# A nanobody against 6-carboxy-5,6,7,8-tetrahydropterin synthase

The target is 6-carboxy-5,6,7,8-tetrahydropterin synthase: MIYITRKASFNAAHKLSRPDWTEAQNTEVYGKCANPNWHGHNYQLYVTVKGEINPETGFLVDLKWLKDITNTYVVDKIDHKNLNLDVDFMKGKLASTENLAIAIWEELVNLIAESGAQLHSIKIYETENNFVEYFGQ

The starting nanobody, numbered sequentially like the target: QVQLQESGGGLVQPGGSLRLSCAASGSISSIYAMGWYRQVPGKERELVATISFNGNTNFADSARGRFTISRGNAKNTVYLQMNNLKPEDTAVYYCWSTGAYDPKDKTWGQGTQVTVSS

Structure prediction before any mutation:
């Protein structure tokens, strides 16, 4: 079993807000993350795939292909955009890093399965000190 | 620009075997992966098995250990060997391929019926 990770970066704006709560309720629960004027992060994304090496070629997956699908279906949809307003696969979801990781998993899992590999994890750093990692459960 | 032709379906008793084949023609250099989906009436298509241009394979849990997938010598034909077939394997099996440039742009064969019944 071999694991391969593709790293990508993007920036996006977001806020944490439930539309059924008052501004005071959102501020009490989410603090500064509920700021109605949004705020931005430079996210780091790690897409990890797994599988067995093909003994003839020595490869698990074409790295250019993995880069291209990650950019096309994830990074290009998020980068320089607002997670609450502009990202279709985030519609109706709290714009937390946890939900972002789950949504990215859902965008990629079937494409990677069809390529002959398996999606292992989505890891996202919202800041350099904090990350979320999702394993598809 | 890619055309897919399936063969090998039919009626088989439980515990039996079938071998499906899928021949690709046309712009075959643009294919990244080939494999099979299956569809039971009233359900969505589900992935059964895939093989990439690198020879890497993936299987649905229901197929793992009973089915194998391989390519022919010229690499334009893909075979699905189905062993120990069960009534729940009854479905239309579709060969499919995905391109290197847009993996959501799929080509599908016409489908071949597999029926597992006594």
């Amino acid at each position: 079993m071999i694991y391969i990770t593709r790293k990508a970066s993007f920036n996006a704006a977001h806020k944490l807000s439930r539309p059924d709560w008052t501004e005071a309720q959102n501020t009490e629960v989410y603090g500064k993350c509920a700021n109605p004027n949004w705020h931005g992060h430079n996210y780091q994304l790690y897409v990890t795939v797994k599988g067995e090496i093909n003994p003839e070629t020595g490869f698990l997956v074409d790295l250019k292909w993995l880069k291209d699908i990650t950019n096309t279906y994830v990074v290009d949809k998020i980068d320089h955009k607002n997670l609450n307003l502009d990202v279709d696969f985030m519609k109706g979801k709290l714009a937390s890093t946890e939900n972002l990781a789950i949504a990215i998993w859902e965008e990629l899992v079937n494409l990677i399965a069809e390529s002959g590999a398996q999606l292992h994890s989505i890891k996202i750093y919202e800041t350099e000190n904090n990350f979320v990692e999702y394993f598809g459960q | 620009q890619v055309q897919l032709q399936e063969s090998g379906g039919g009626l088989v008793q439980p515990g039996g075997s079938l071998r499906l084949s899928c021949a690709a023609s046309g712009s075959i250099s643009s294919i990244y992966a080939m494999g099979w989906y299956r569809q039971v009436p009233g359900k969505e298509r589900e992935l059964v098995a895939t093989i990439s241009f690198n020879g890497n394979t993936n299987f649905a849990d229901s197929a793992r250990g009973r089915f194998t997938i391989s390519r022919g010598n010229a690499k334009n034909t893909v075979y699905l060997q189905m062993n120990n077939l069960k009534p729940e394997d009854t479905a239309v099996y579709y060969c499919w391929s995905t391109g290197a440039y847009d993996p959501k742009d799929k080509t599908w064969g016409q489908g071949t019926q597999v029926t597992v019944s006594s």

Every structure and binding outcome here is a computed prediction, not a measurement.

## Contacts along the target's helices

We begin with three binder edits: Tyr32 to Ile, Thr50 to His and Trp96 to Asn. Tyr32, in CDR1, rests against the target's Asp62, Trp65 and Ser115. Thr50 in CDR2 and Trp96 in CDR3 both lie against target Glu114, with Thr50 hydrogen bonding to its backbone.

For this variant, predicted affinity falls sharply relative to the template, our best design so far. No reliable bound structure emerges. Losing aromatic surface while crowding Glu114 could be the cause, but we cannot separate the edits.

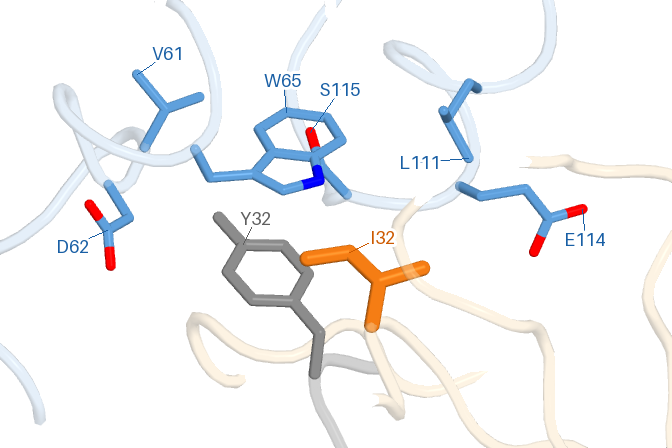
Tyr32 to Ile near target Asp62, Trp65 and Ser115, with the old side chain gray, the new one orange and target residues blue. Each close-up shows one of several predicted models, with close polar atoms joined by dashes; the text goes by what most predictions agree on, which may be fewer bonds.

The next step is Asn56 to Ser, in CDR2. The asparagine hydrogen bonds to the backbone of target Glu52 and Phe59 and leans on Leu60.

This edit is likely a wash, so the template stays. Serine bonds to the backbone of target Phe59 and Leu60 and touches Gly116, apparently trading one set of polar contacts for a comparable one.

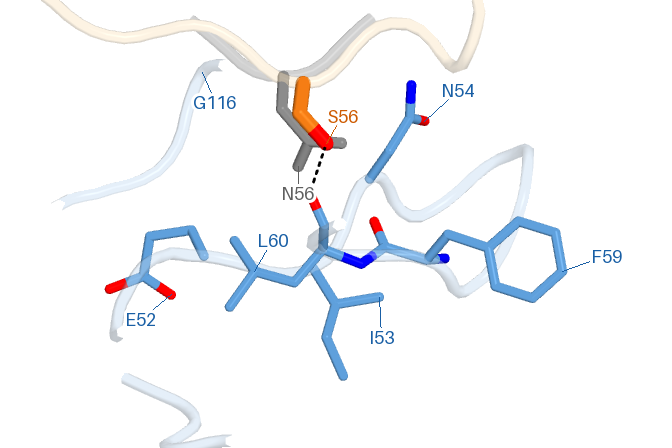
Asn56 to Ser beside target Glu52, Phe59, Leu60 and Gly116.

Now we take Trp96 to His by itself, changing the ring that lies against target Glu114.

Binding to the target probably deteriorates, and the variant's placement is uncertain. Histidine is smaller and more polar, so it may cover less of the glutamate's side chain.

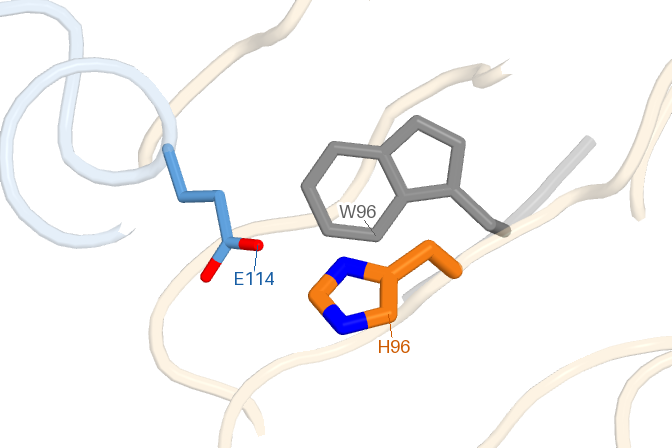
Trp96 to His beside target Glu114.

This step combines Asn56 to Thr with two CDR3 edits, Asp102 to Gln and Pro103 to Asn. Asn56 bonds to the target's loop backbone, Asp102 hydrogen bonds to target Tyr73, and Pro103 sits against target Ile69, Tyr73 and Leu111.

The combination is expected to weaken the complex greatly, and it yields no trustworthy pose. Replacing a rigid, nonpolar proline on a hydrophobic patch is a plausible cost, though either of the other edits could contribute.

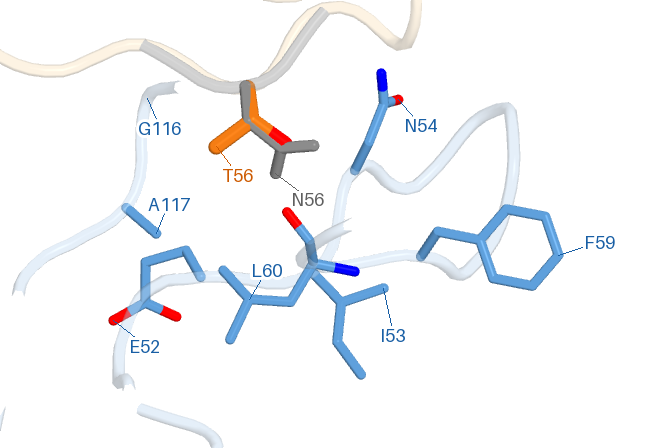
Asn56 to Thr, laid onto the template's pose, near target Glu52, Phe59 and Leu60.

## CDR2 and the edge of CDR3

Next come Thr50 to Tyr, Phe53 to Glu and Gly55 to Asp. Thr50 holds the backbone of target Glu114, Phe53 rests on target Asp62, and Gly55 only grazes the target's Asn54.

With these edits, affinity will probably decrease steeply. The variant has no dependable docking, so we can only infer why: a large ring replaces a compact residue, and negative charge arrives near the target's acidic Asp62.

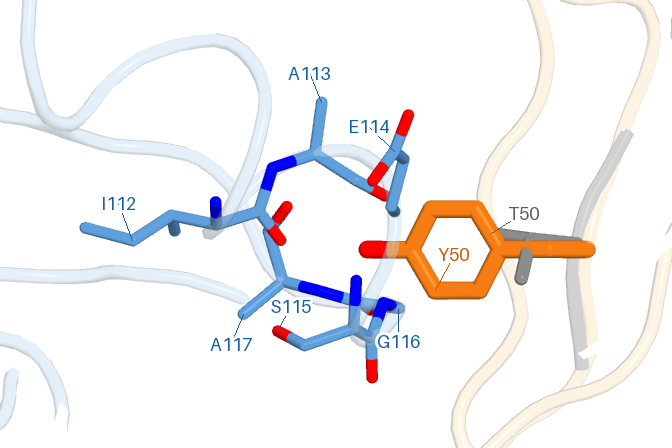
Thr50 to Tyr, laid onto the template's pose, near target Ala113, Glu114 and Ser115.

Now consider the binder's Asn54 to Tyr. This asparagine reaches the target through a backbone hydrogen bond to a residue that also happens to be Asn54.

Predicted affinity rises, and the variant becomes the template. Tyr54 makes a backbone hydrogen bond to target Thr57, lies against Phe59 and Asp62, and hydrogen bonds to Asp62 as well. The ring seems to cover surface that asparagine leaves unused.

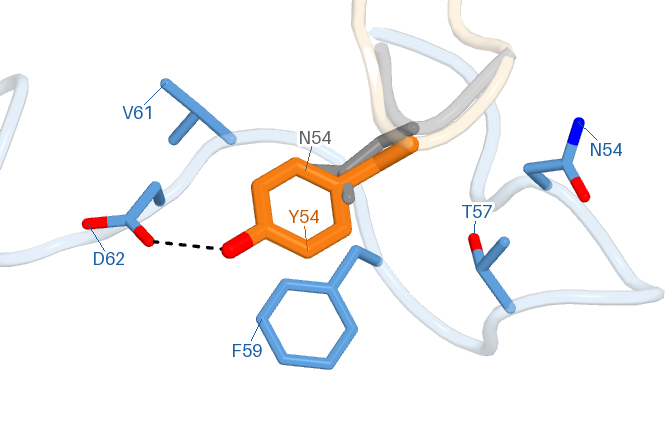
Binder Asn54 to Tyr among target Asn54, Thr57, Phe59 and Asp62.

Over in CDR3, we try Lys106 to Arg. The lysine forms a salt bridge with target Glu114.

This edit is likely to make little difference, and the template keeps lysine. Arginine forms the same bridge, suggesting that either positive side chain serves.

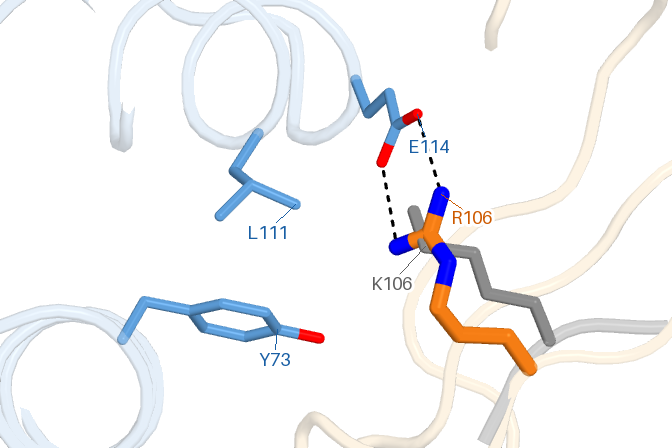
Lys106 to Arg near target Tyr73, Leu111 and Glu114.

We return to Asn56 to Ser, now with Tyr54 nearby. In this template, Asn56 bonds to the backbone of target Glu52, Phe59 and Leu60, and contacts Leu60 and Gly116.

Binding probably deteriorates badly, and no convincing complex forms in the prediction. The same edit is neutral in the starting design, so its effect depends on context. Perhaps the loop carrying Tyr54 relies more on asparagine's longer reach.

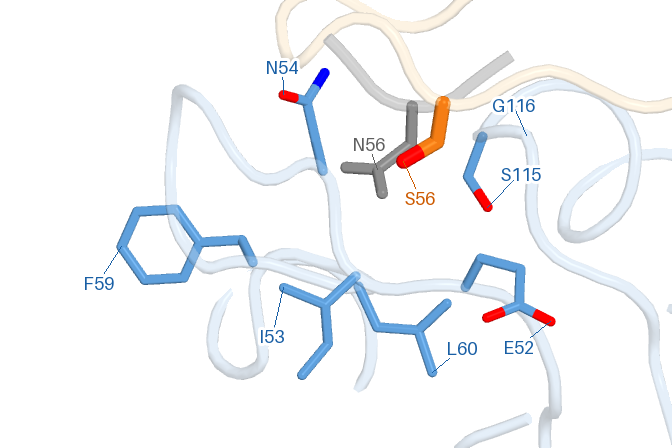
Asn56 to Ser near target Glu52, Phe59, Leu60 and Gly116.

This step brings together Tyr54 to Leu, Asn58 to Gly and Lys106 to Arg. Tyr54 contacts target Thr57, Phe59 and Asp62. Asn58 bonds to the backbone of target Ala113 and Ala117 and touches Gly116, while Lys106 pairs with target Glu114.

The set is expected to strengthen the complex, and all three edits enter the template. Leu54 gives up the hydrogen bond to Asp62 but keeps the other contacts and adds target Val61, a good partner for a nonpolar side chain. Gly58 sheds asparagine's bonds, and Arg106 keeps the bridge. Elsewhere, binder Leu47 gains contact with target Glu114, while Asn56 stops touching Gly116 and Pro103 no longer rests on Tyr73. We cannot credit any single edit.

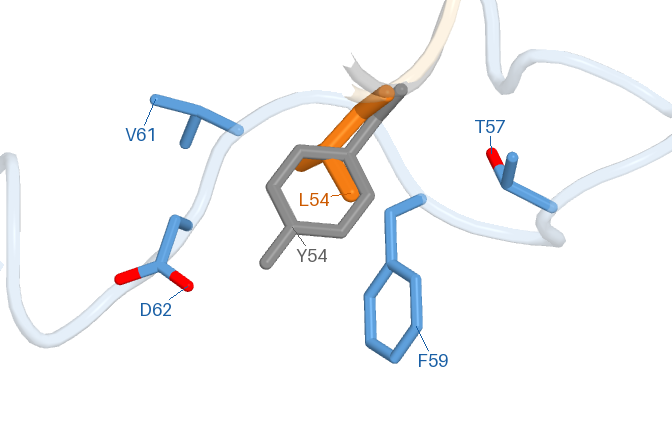
Tyr54 to Leu among target Thr57, Phe59, Val61 and Asp62.

What about Leu54 to Asn? This restores the starting residue where leucine meets target Thr57, Phe59, Val61 and Asp62.

With this edit, affinity will probably decrease substantially. The asparagine makes a backbone bond to target Asn54, touches Thr57 and bonds to the backbone of Phe59, but leucine's packing is gone. Binder Gly55 also loses its bond to target Asn54, and binder Asn56 loses its Phe59 bond and its packing on Leu60. Nonpolar bulk at position 54 appears to help seat the whole loop.

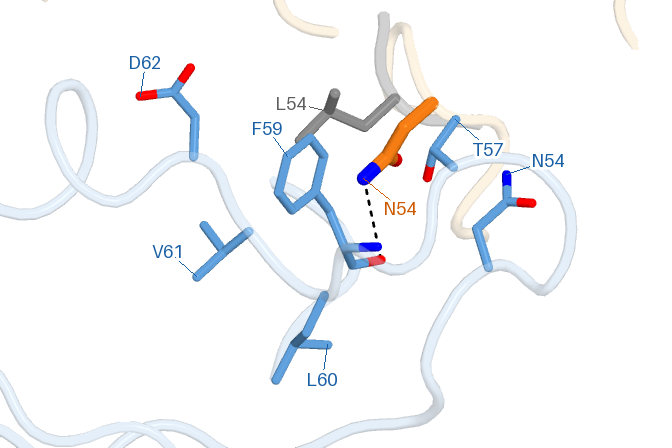
Leu54 to Asn near target Asn54, Thr57, Phe59, Val61 and Asp62.

## Around target Trp65 and Glu114

In CDR1, we take Tyr32 to Phe. The tyrosine rests on target Asp62, Trp65 and Ser115, and in this template it also hydrogen bonds to the backbone of Asp62.

Predicted affinity falls a long way, with no reliable pose. Only the hydroxyl is removed, so its hydrogen bond is probably an important anchor.

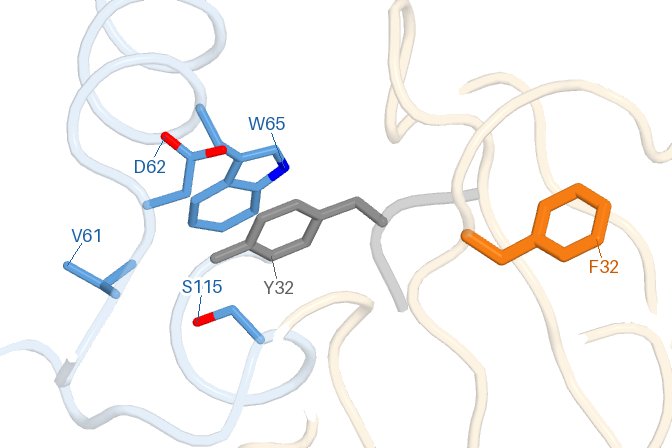
Tyr32 to Phe among target Val61, Asp62, Trp65 and Ser115.

Now Thr50 to Tyr comes on its own. Threonine fits against target Glu114 and bonds to its backbone.

This edit is likely a major setback, and the binder finds no convincing placement. Tyrosine also has a hydroxyl, but at the far end of a ring that is probably too large for this spot.

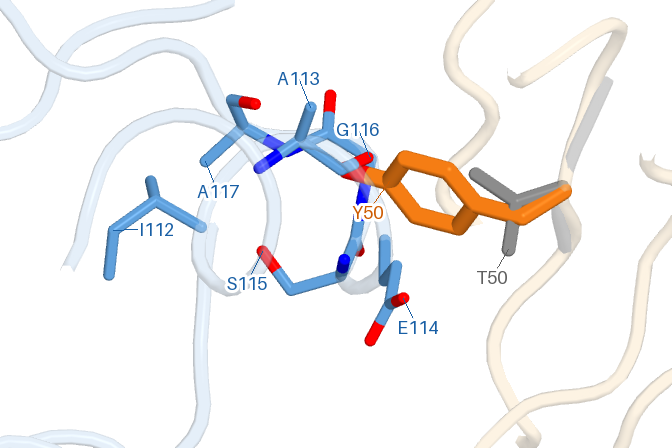
Thr50 to Tyr, laid onto the template's pose, near target Ala113, Glu114 and Ser115.

The next step is Ala100 to Arg, in CDR3, where alanine just brushes target Trp65.

Binding probably improves, and Arg100 joins the template. Arginine also makes only glancing contact with Trp65, while binder Phe53 regains its packing on target Asp62. The contacts do not clearly explain the gain.

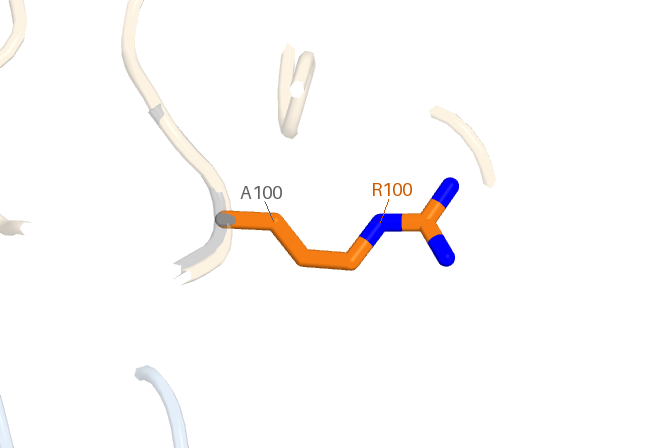
Ala100 to Arg, with no target residue close enough to be drawn.

## CDR2 and the target's loops

Here we combine Asn56 to Val, Gly58 to Asp and Tyr101 to Arg. Asn56 bonds to the backbone of target Glu52, Phe59 and Leu60. Gly58 and Tyr101 hardly reach the target, at Gly116 and Asp68 respectively.

These edits are expected to weaken the complex. Val56 touches target Leu60 and Gly116, but its side chain cannot hydrogen bond. Asp58 contacts target Gly116 and bonds to Gln118, while Arg101 lands near the like charge of target Lys64. Binder Pro103 loses its contacts with target Asp68, Thr72 and Tyr73, though binder Lys104 picks up Tyr73. Lost bonds and repulsion may together outweigh the additions.

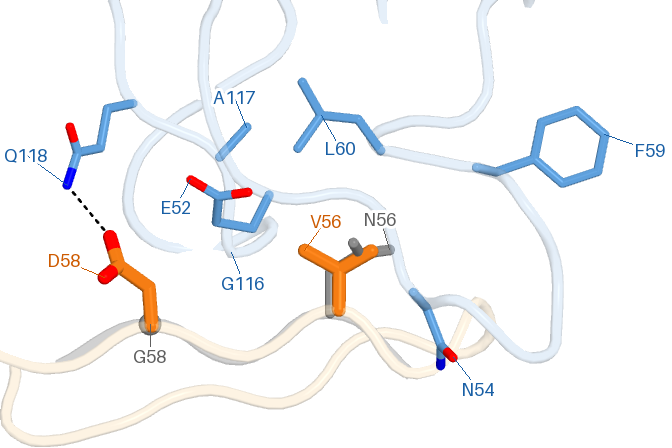
Asn56 to Val and Gly58 to Asp near target Phe59, Leu60, Gly116 and Gln118.

Next is Asn56 to Trp, again replacing the amide that bonds to the target's loop backbone beside Leu60.

With this edit, affinity will probably decrease sharply, and the bound arrangement is uncertain. A bulky indole is unlikely to fit here or to reproduce asparagine's bonds.

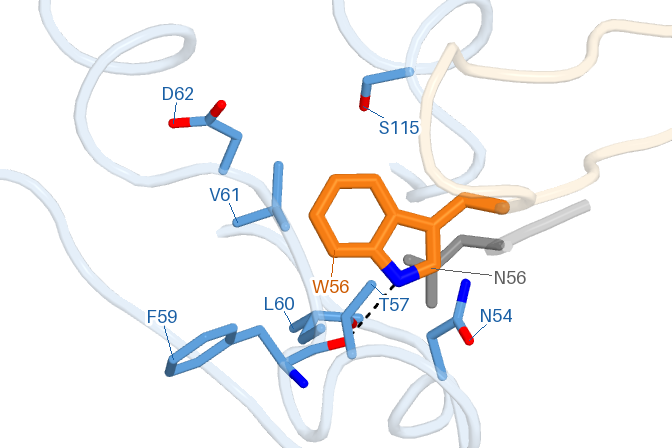
Asn56 to Trp near target Asn54, Phe59, Leu60 and Val61.

This step makes Ser52 to Arg, Leu54 to Ile and Arg100 to Ser. Ser52 and Arg100 only skim target Ser115 and Trp65 respectively, while Leu54 lies against target Phe59, Val61 and Asp62.

Predicted affinity falls steeply, leaving no dependable pose. Arginine may crowd position 52, isoleucine branches differently from leucine, and whatever Arg100 contributes is gone. Their shares remain unknown.

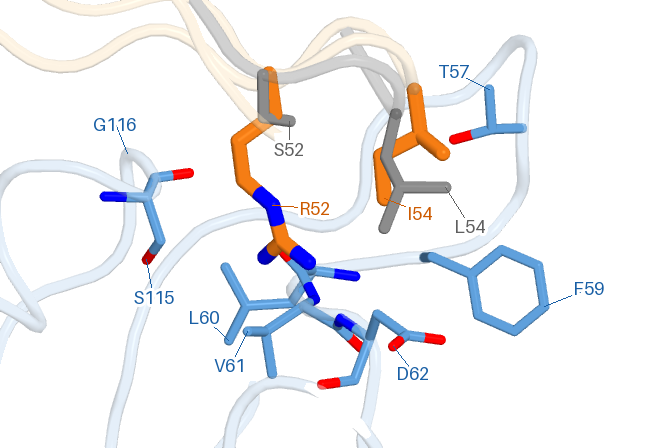
Leu54 to Ile and Ser52 to Arg, laid onto the template's pose, near target Phe59, Val61, Asp62 and Ser115.

## What the target wants

The best design carries Leu54, Gly58, Arg100 and Arg106. It is predicted to bind far better than the starting nanobody, with a confidently modelled interface.

Its sequence is: QVQLQESGGGLVQPGGSLRLSCAASGSISSIYAMGWYRQVPGKERELVATISFLGNTGFADSARGRFTISRGNAKNTVYLQMNNLKPEDTAVYYCWSTGRYDPKDRTWGQGTQVTVSS

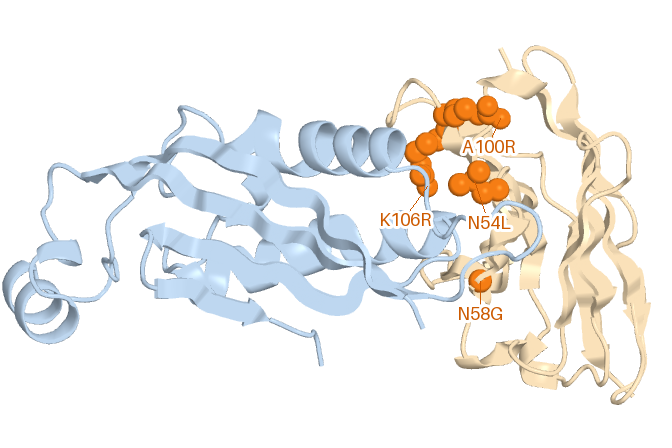
The whole final complex, target pale blue and binder pale orange, with side chains that differ from the start as orange spheres.

Along the target's loop from Glu52 to Asp62, the predictions favor leucine or tyrosine over asparagine at binder position 54, covering Phe59. Beside it, they favor Asn56 for bonding to the target's backbone, and in CDR1, Tyr32 with its hydroxyl intact.

Around target Glu114, they favor a compact Thr50 and a broad Trp96, with lysine or arginine at binder position 106. Framework residues Tyr37 and Leu47 complete that site, and binder Pro103 rests on the helix around target Ile69, though none of these three is tested alone. Arg100 is favored for unclear reasons, and Gly58 only as part of a combination.

The predictions argue against large rings at binder positions 50 and 56, and against serine at 56 when Tyr54 is present. More tentatively, they discourage negative charge near target Asp62 and positive charge near target Lys64.